Mutations in a minibinder directed at an ArsR-type helix-turn-helix domain

A phenylalanine on a helix near the N terminus was the most distinctive residue of the site, lying amid a largely hydrophobic, helical surface with polar residues at its edges. The target was a bacterial HTH arsR-type domain-containing protein, and the binder was a 79-residue miniprotein. All structures and effects on binding described here were estimated by computation, and none was measured.

Target sequence: MEEIKYEEEITDLADLFKIFGDSTRLKILYVLMKKEKNVTEITDDLNMTQSAVSHSLRILKTNKLVSARREGKAVYYSLADDHVKTIIAMGKEHIEED

Starting binder sequence: SEQERAERLLKEAVGLAFDAMGALNDPGITEGERRRAVAKLERAIELLEEVMRSLPPDNHTYGTAEFLWKTAVVAKALN

The starting design met the target through helices 1 and 3. Both reached that phenylalanine, Phe17, along with target Phe20 and Ile87. Each mutant was compared with the incumbent, the best design up to that point.

(1) E2R was predicted to be neutral. Binder position 2, at the start of helix 1, made no lasting contact with the target as either glutamate or arginine, which probably explains why the charge reversal mattered little. The starting design remained the incumbent.

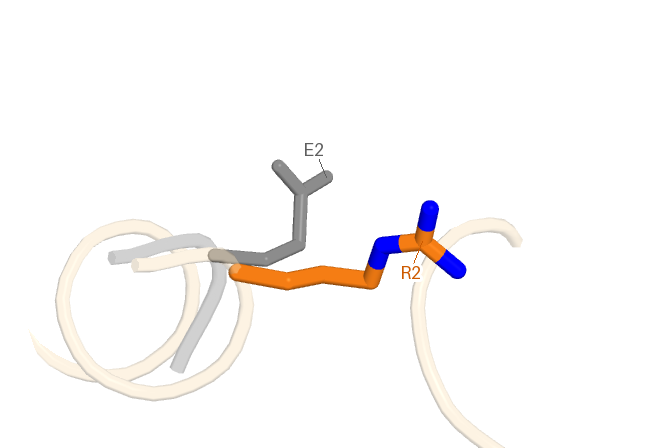
The E2R mutation, with no target residue near enough to draw; close-ups show the old side chain in gray, the new one in orange and target residues in blue. Each close-up shows one of several predicted models, with close polar atoms joined by dashes; a bond that most other predictions lack is treated as absent in the text.

(2) G15S was predicted to be beneficial and was carried forward. Binder position 15, in helix 1, only grazed target His94 before and after. Elsewhere, binder Val14 gained packing on target Ile87, binder Phe18 on His94 and binder Asn25 on Phe17, while binder Lys11 left target Glu93. Replacing a flexible glycine may have steadied the helix and seated these neighbors better.

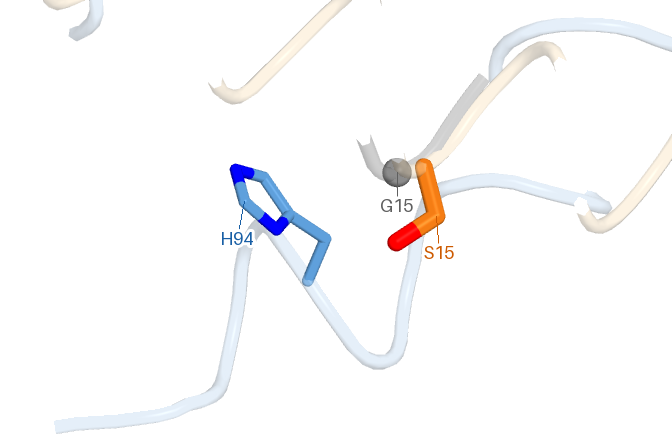
The G15S mutation beside target His94.

(3) M21F was predicted to stabilize the complex, and this mutant became the incumbent. The new phenylalanine in helix 1 lay against target Phe17 and Phe20, as the methionine had. A rigid ring plausibly fitted this aromatic pair better than a flexible chain. Binder His60 also gained a hydrogen bond to target Thr86, binder Asn25 exchanged its hydrogen bond to the target Lys18 backbone for packing on that residue, and binder Thr71 lost contact with Phe20.

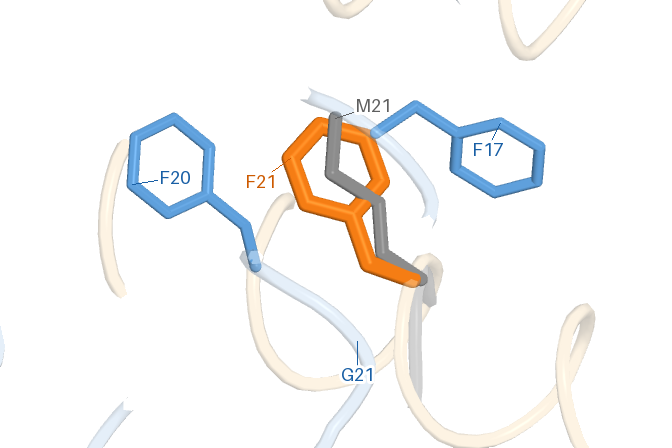
The M21F mutation with target Phe17, Phe20 and Gly21.

(4) N79Y was predicted to be deleterious and was discarded. The binder's terminal asparagine, just beyond helix 3, had scarcely reached target Phe17, whereas tyrosine packed against it. Binder Asn25 moved its hydrogen bond from the backbone of target Phe17 to that of Lys18. The added aromatic contact looked favorable and did not explain the outcome.

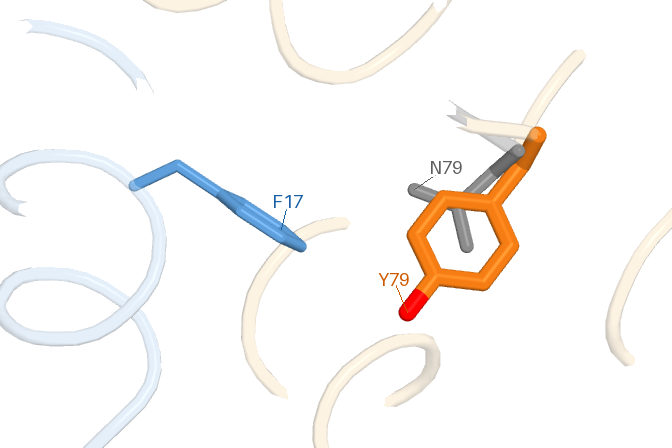
The N79Y mutation next to target Phe17.

(5) H60E was predicted to destabilize the complex and was not kept. In helix 3, binder His60 had rested on target Asp82 and His83 and formed a hydrogen bond to Thr86. Glutamate gave up these contacts and placed a negative charge near Asp82, where repulsion was likely. New contacts from binder Ser15 to target His94 and from binder Lys11 to target Glu93 evidently did not compensate.

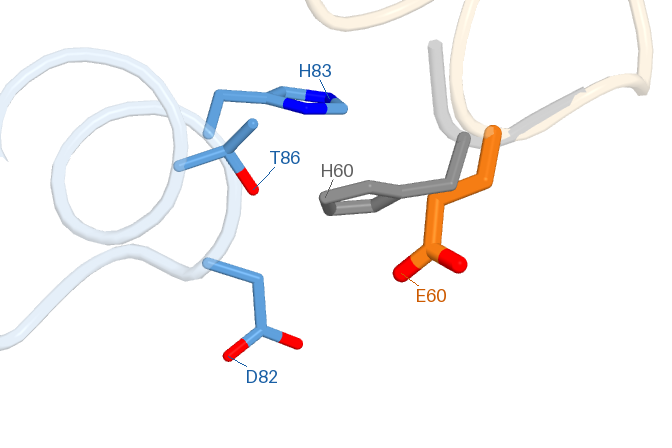
The H60E mutation with target Asp82, His83 and Thr86.

(6) K11Q had a neutral predicted effect, leaving the incumbent in place. Lysine and glutamine at this helix 1 position both packed on target Met90. The contact presumably relied on the aliphatic part of the side chain and had no need of a positive charge.

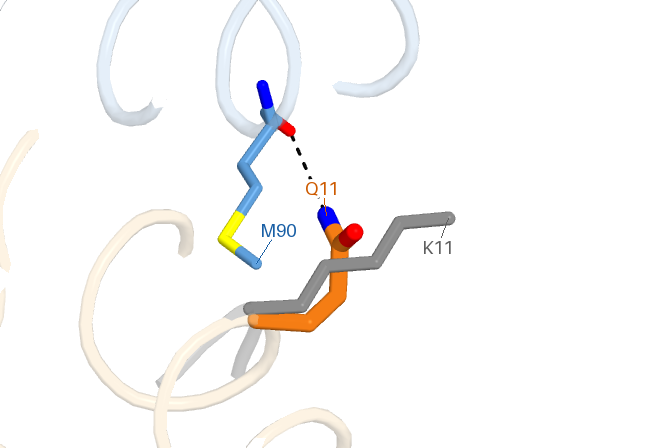
The K11Q mutation beside target Met90.

(7) F67E was predicted to be strongly deleterious and was rejected. Binder Phe67 had extended from helix 3 into a hydrophobic patch formed by target Leu16, Phe20, Val84 and Ile87. Glutamate lost this packing and lay near the like charge of target Asp81, and the hydrogen bond from binder His60 to target Thr86 also disappeared. A carboxylate was probably doubly unsuitable here, being both costly to bury and repelled by its neighbor.

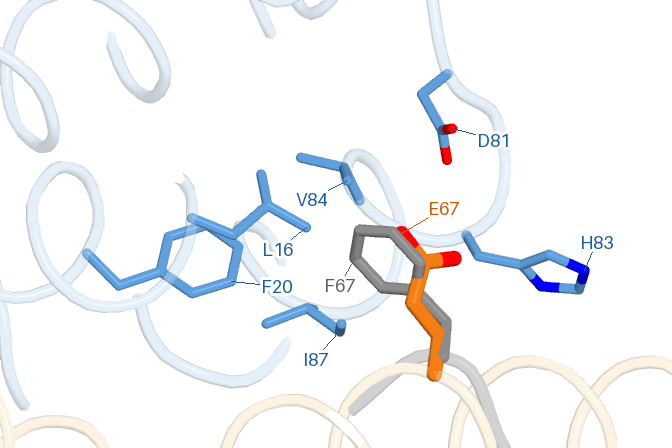
The F67E mutation with target Leu16, Phe20, Asp81, His83, Val84 and Ile87.

(8) A75I was predicted to destabilize the complex severely and was dropped. Binder Ala75, late in helix 3, had sat against target Phe17. With isoleucine, no reliable binding arrangement emerged, so its contacts could not be described. The likeliest inference was that the space beside the ring admitted a methyl group but not a larger side chain.

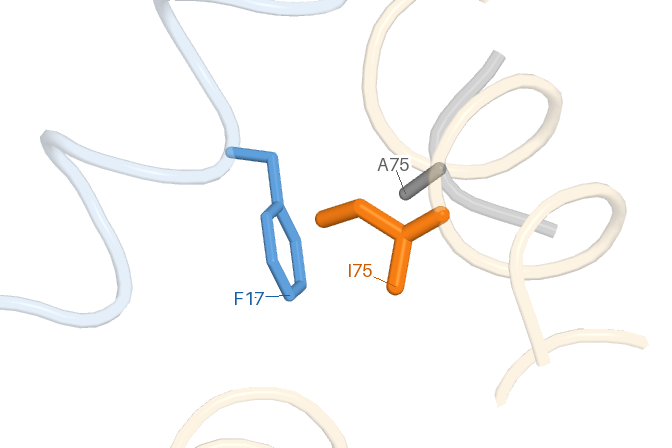
The A75I mutation next to target Phe17.

(9) L24M was predicted to leave stability essentially unchanged and was not adopted. Binder Leu24 in helix 1 had packed on target Phe17, while methionine made no persistent target contact. The adjacent binder Asn25 shifted away from Phe17, forming hydrogen bonds to the backbone of target Lys18 and Gly21 and packing on Gly21. These new contacts may have offset the lost ones.

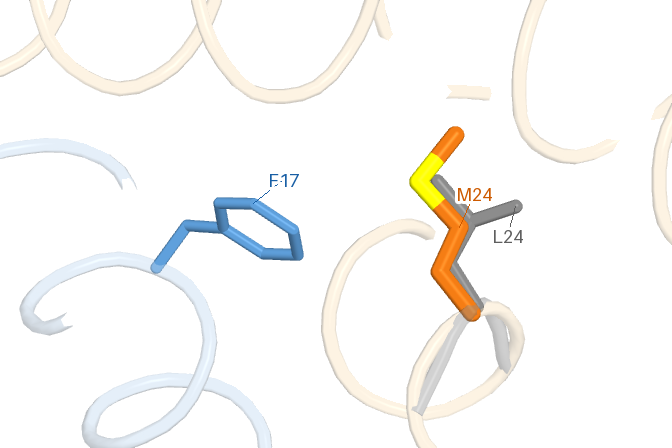
The L24M mutation near target Phe17.

(10) K70R was predicted to be neutral, and the incumbent kept its lysine. Both residues at this helix 3 position formed a salt bridge with target Glu9 and packed on Leu13. Arginine additionally reached target Ile4, to no evident advantage. Either long, positively charged side chain appeared to serve this acidic edge of the site.

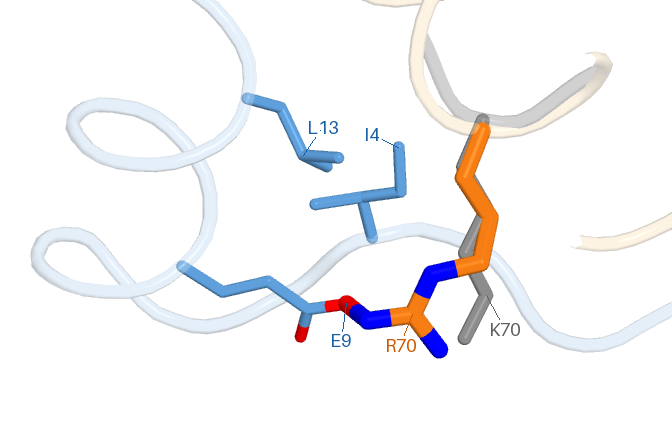
The K70R mutation with target Ile4, Glu9 and Leu13.

(11) L24V had a deleterious predicted effect and was set aside. Valine retained the helix 1 contact with target Phe17, but binder Asn25 stopped packing on that ring and binder His60 lost its hydrogen bond to target Thr86. Gains included packing of binder Leu78 on Phe17. Since methionine had been tolerated without a steady Phe17 contact, direct packing could not explain the result. The lower helix propensity of β-branched valine was a possible cause.

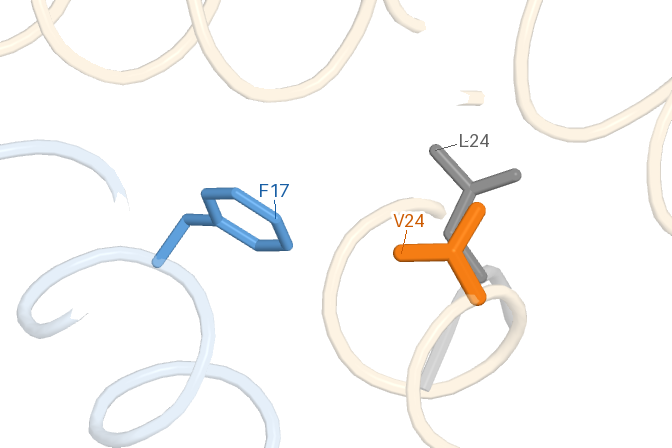
The L24V mutation near target Phe17.

(12) V14I was predicted neither to stabilize nor to destabilize the complex, so valine was retained. Both side chains packed from helix 1 on target Ile87 and Met90. Binder Glu7 replaced binder Lys11 against Met90, and binder Phe67 gained contact with target His83. This hydrophobic spot seemed to accommodate the extra carbon without profiting from it.

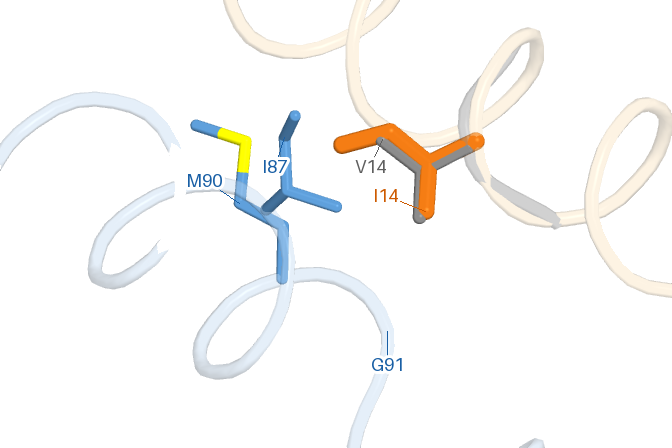
The V14I mutation with target Ile87, Met90 and Gly91.

(13) T64H was predicted to be highly deleterious and was discarded. Binder Thr64 in helix 3 had formed side-chain and backbone hydrogen bonds with target His83 and packed on His83, Thr86 and Ile87. Histidine still bonded to His83 but lost the backbone hydrogen bond and the Ile87 contact. Binder His60 also left target Asp82, and binder Phe18 left target His94. The larger ring probably prevented the close approach that threonine allowed.

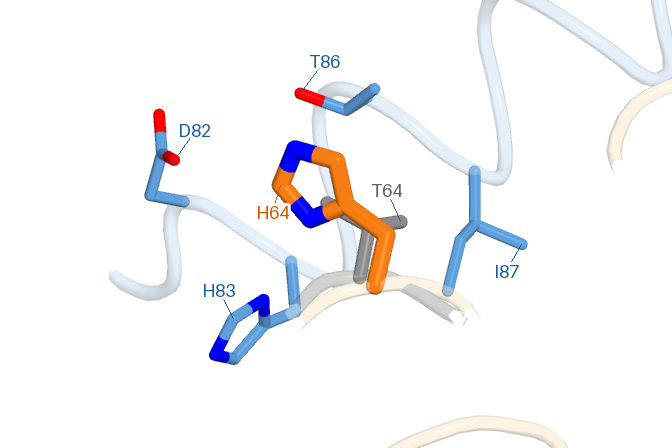
The T64H mutation with target Asp82, His83, Thr86 and Ile87.

(14) H60Y was predicted to destabilize the complex, and the incumbent stood. Tyrosine preserved the histidine's contacts with target Asp82, His83 and Thr86, adding packing on Thr86 and hydrogen bonds to the backbone of the other two. In helix 1, binder Ser15 engaged target His94 while binder Phe18 exchanged His94 for target Ile88. This richer set of contacts offered no clear reason for the decline.

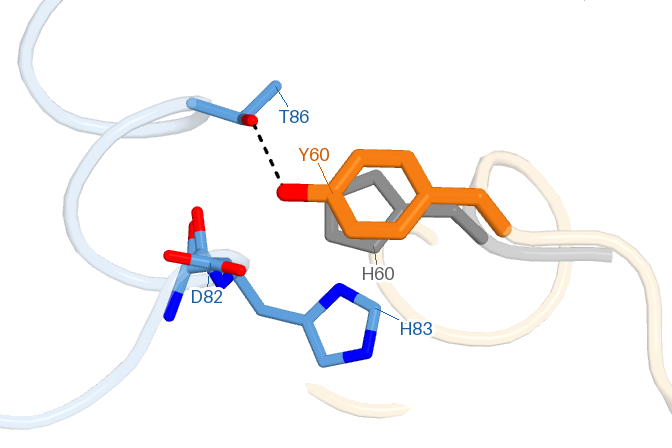
The H60Y mutation with target Asp82, His83 and Thr86.

(15) K11E was predicted to be neutral and was not carried forward. Glutamate packed on target Met90 just as lysine and glutamine had. With positive, uncharged and negative side chains all faring alike, charge appeared unimportant at this helix 1 position.

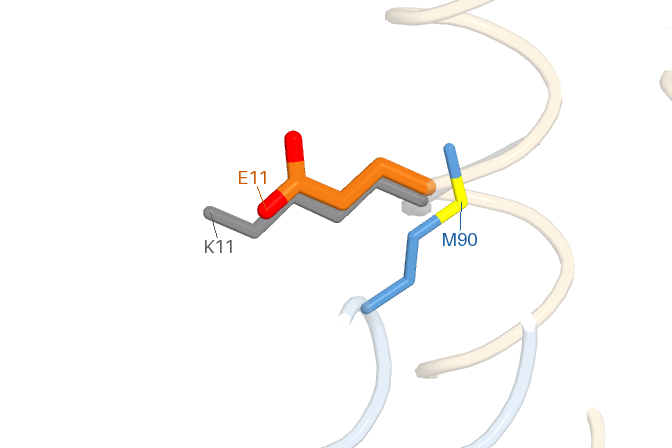
The K11E mutation beside target Met90.

(16) A75W had a severely deleterious predicted effect and was rejected. Tryptophan replaced the small helix 3 side chain that had touched target Phe17, and the mutant could not be placed on the target with confidence. Together with the isoleucine result, this suggested that bulk at binder position 75, whether aliphatic or aromatic, obstructed the interface.

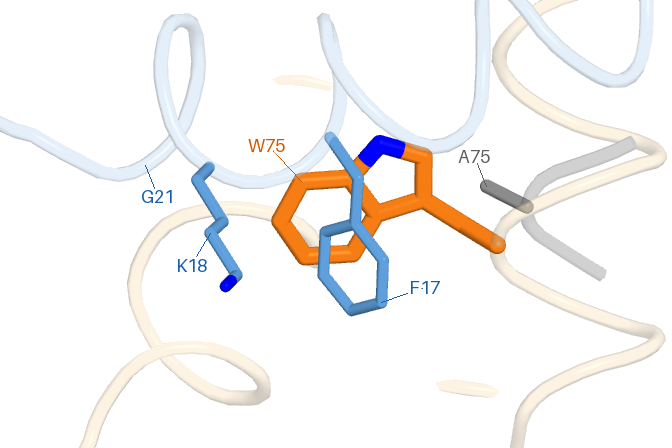
The A75W mutation with target Phe17, Lys18 and Gly21.

(17) F18Y was predicted to destabilize the complex greatly and was dropped. Binder Phe18 in helix 1 had occupied a pocket lined by target Phe20, Leu26, Ile87, Gly91 and His94. Tyrosine formed a hydrogen bond to the Ile87 backbone and still packed on Ile87 and Gly91, but lost Phe20, Leu26 and His94. Binder His60 also lost its bond to target Thr86. The hydroxyl probably made the side chain too long and polar for this mostly nonpolar pocket.

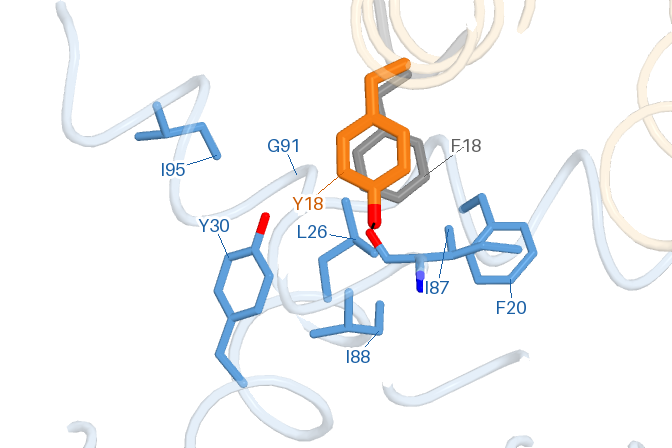
The F18Y mutation with target Phe20, Leu26, Tyr30, Ile87, Ile88, Gly91 and Ile95.

(18) N79F was predicted to be deleterious, so the terminal asparagine stayed. Phenylalanine packed on target Phe17, which asparagine had only brushed, and binder Leu78 joined it there, while binder Asn25 lost its packing on target Lys18. As tyrosine had also fared worse, its hydroxyl was unlikely to have been the problem. The contacts left it unclear why either ring was disfavored.

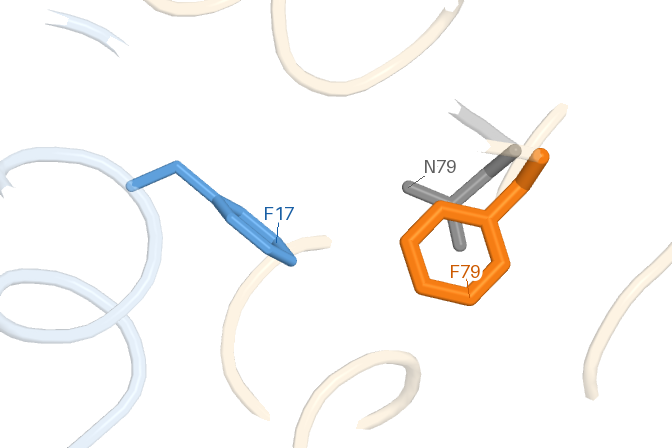
The N79F mutation next to target Phe17.

(19) F18L was predicted to be beneficial, and this mutant replaced the incumbent. Leucine kept the helix 1 contacts with target Phe20, Leu26 and His94 but released Ile87 and Gly91. Binder Leu68 gained packing on Ile87, binder Phe67 on target His83 and binder Asn25 on target Gly21. A smaller nonpolar side chain may have let both helices settle more closely, consistent with the poor showing of the larger tyrosine.

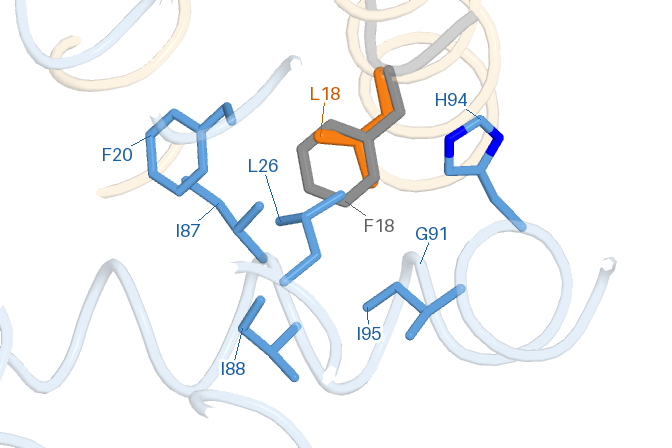
The F18L mutation with target Phe20, Leu26, Ile87, Ile88, Gly91, His94 and Ile95.

The best design overall combined G15S, M21F and F18L. It was predicted to form a far more stable complex than the starting design, with a confidently modelled interface.

Final binder sequence: SEQERAERLLKEAVSLALDAFGALNDPGITEGERRRAVAKLERAIELLEEVMRSLPPDNHTYGTAEFLWKTAVVAKALN

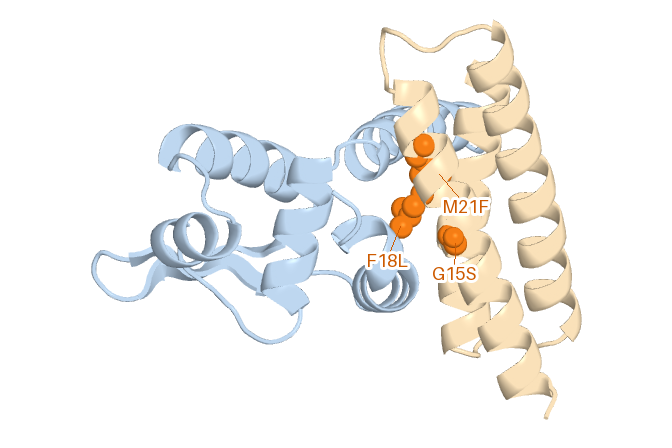
The whole final complex, with the target in pale blue, the binder in pale orange and the side chains that differ from the start as orange spheres.

For this target, the predictions favored a closely fitted hydrophobic center. On the binder, this meant phenylalanine at position 21 against target Phe17 and Phe20, leucine at 18 against target Phe20, Leu26 and His94, and phenylalanine at 67 on the patch around target Leu16, Val84 and Ile87. Small residues were preferred where the chains seemed to approach closely, namely alanine at binder position 75 against target Phe17 and threonine at 64, hydrogen-bonded to target His83.

Around this center, the predictions favored binder histidine at 60 beside target Asp82 and Thr86, and serine over glycine at 15. They accepted lysine or arginine at binder position 70 opposite target Glu9, valine or isoleucine at 14, leucine or methionine at 24, and either charge at 2 and 11. They disfavored acidic side chains at binder positions 60 and 67, near the target's aspartates, as well as added bulk at 64 and 75, tyrosine at 18 or 60, valine at 24 and aromatic rings at 79. Fit and chemical compatibility were better guides to predicted stability than additional contacts alone.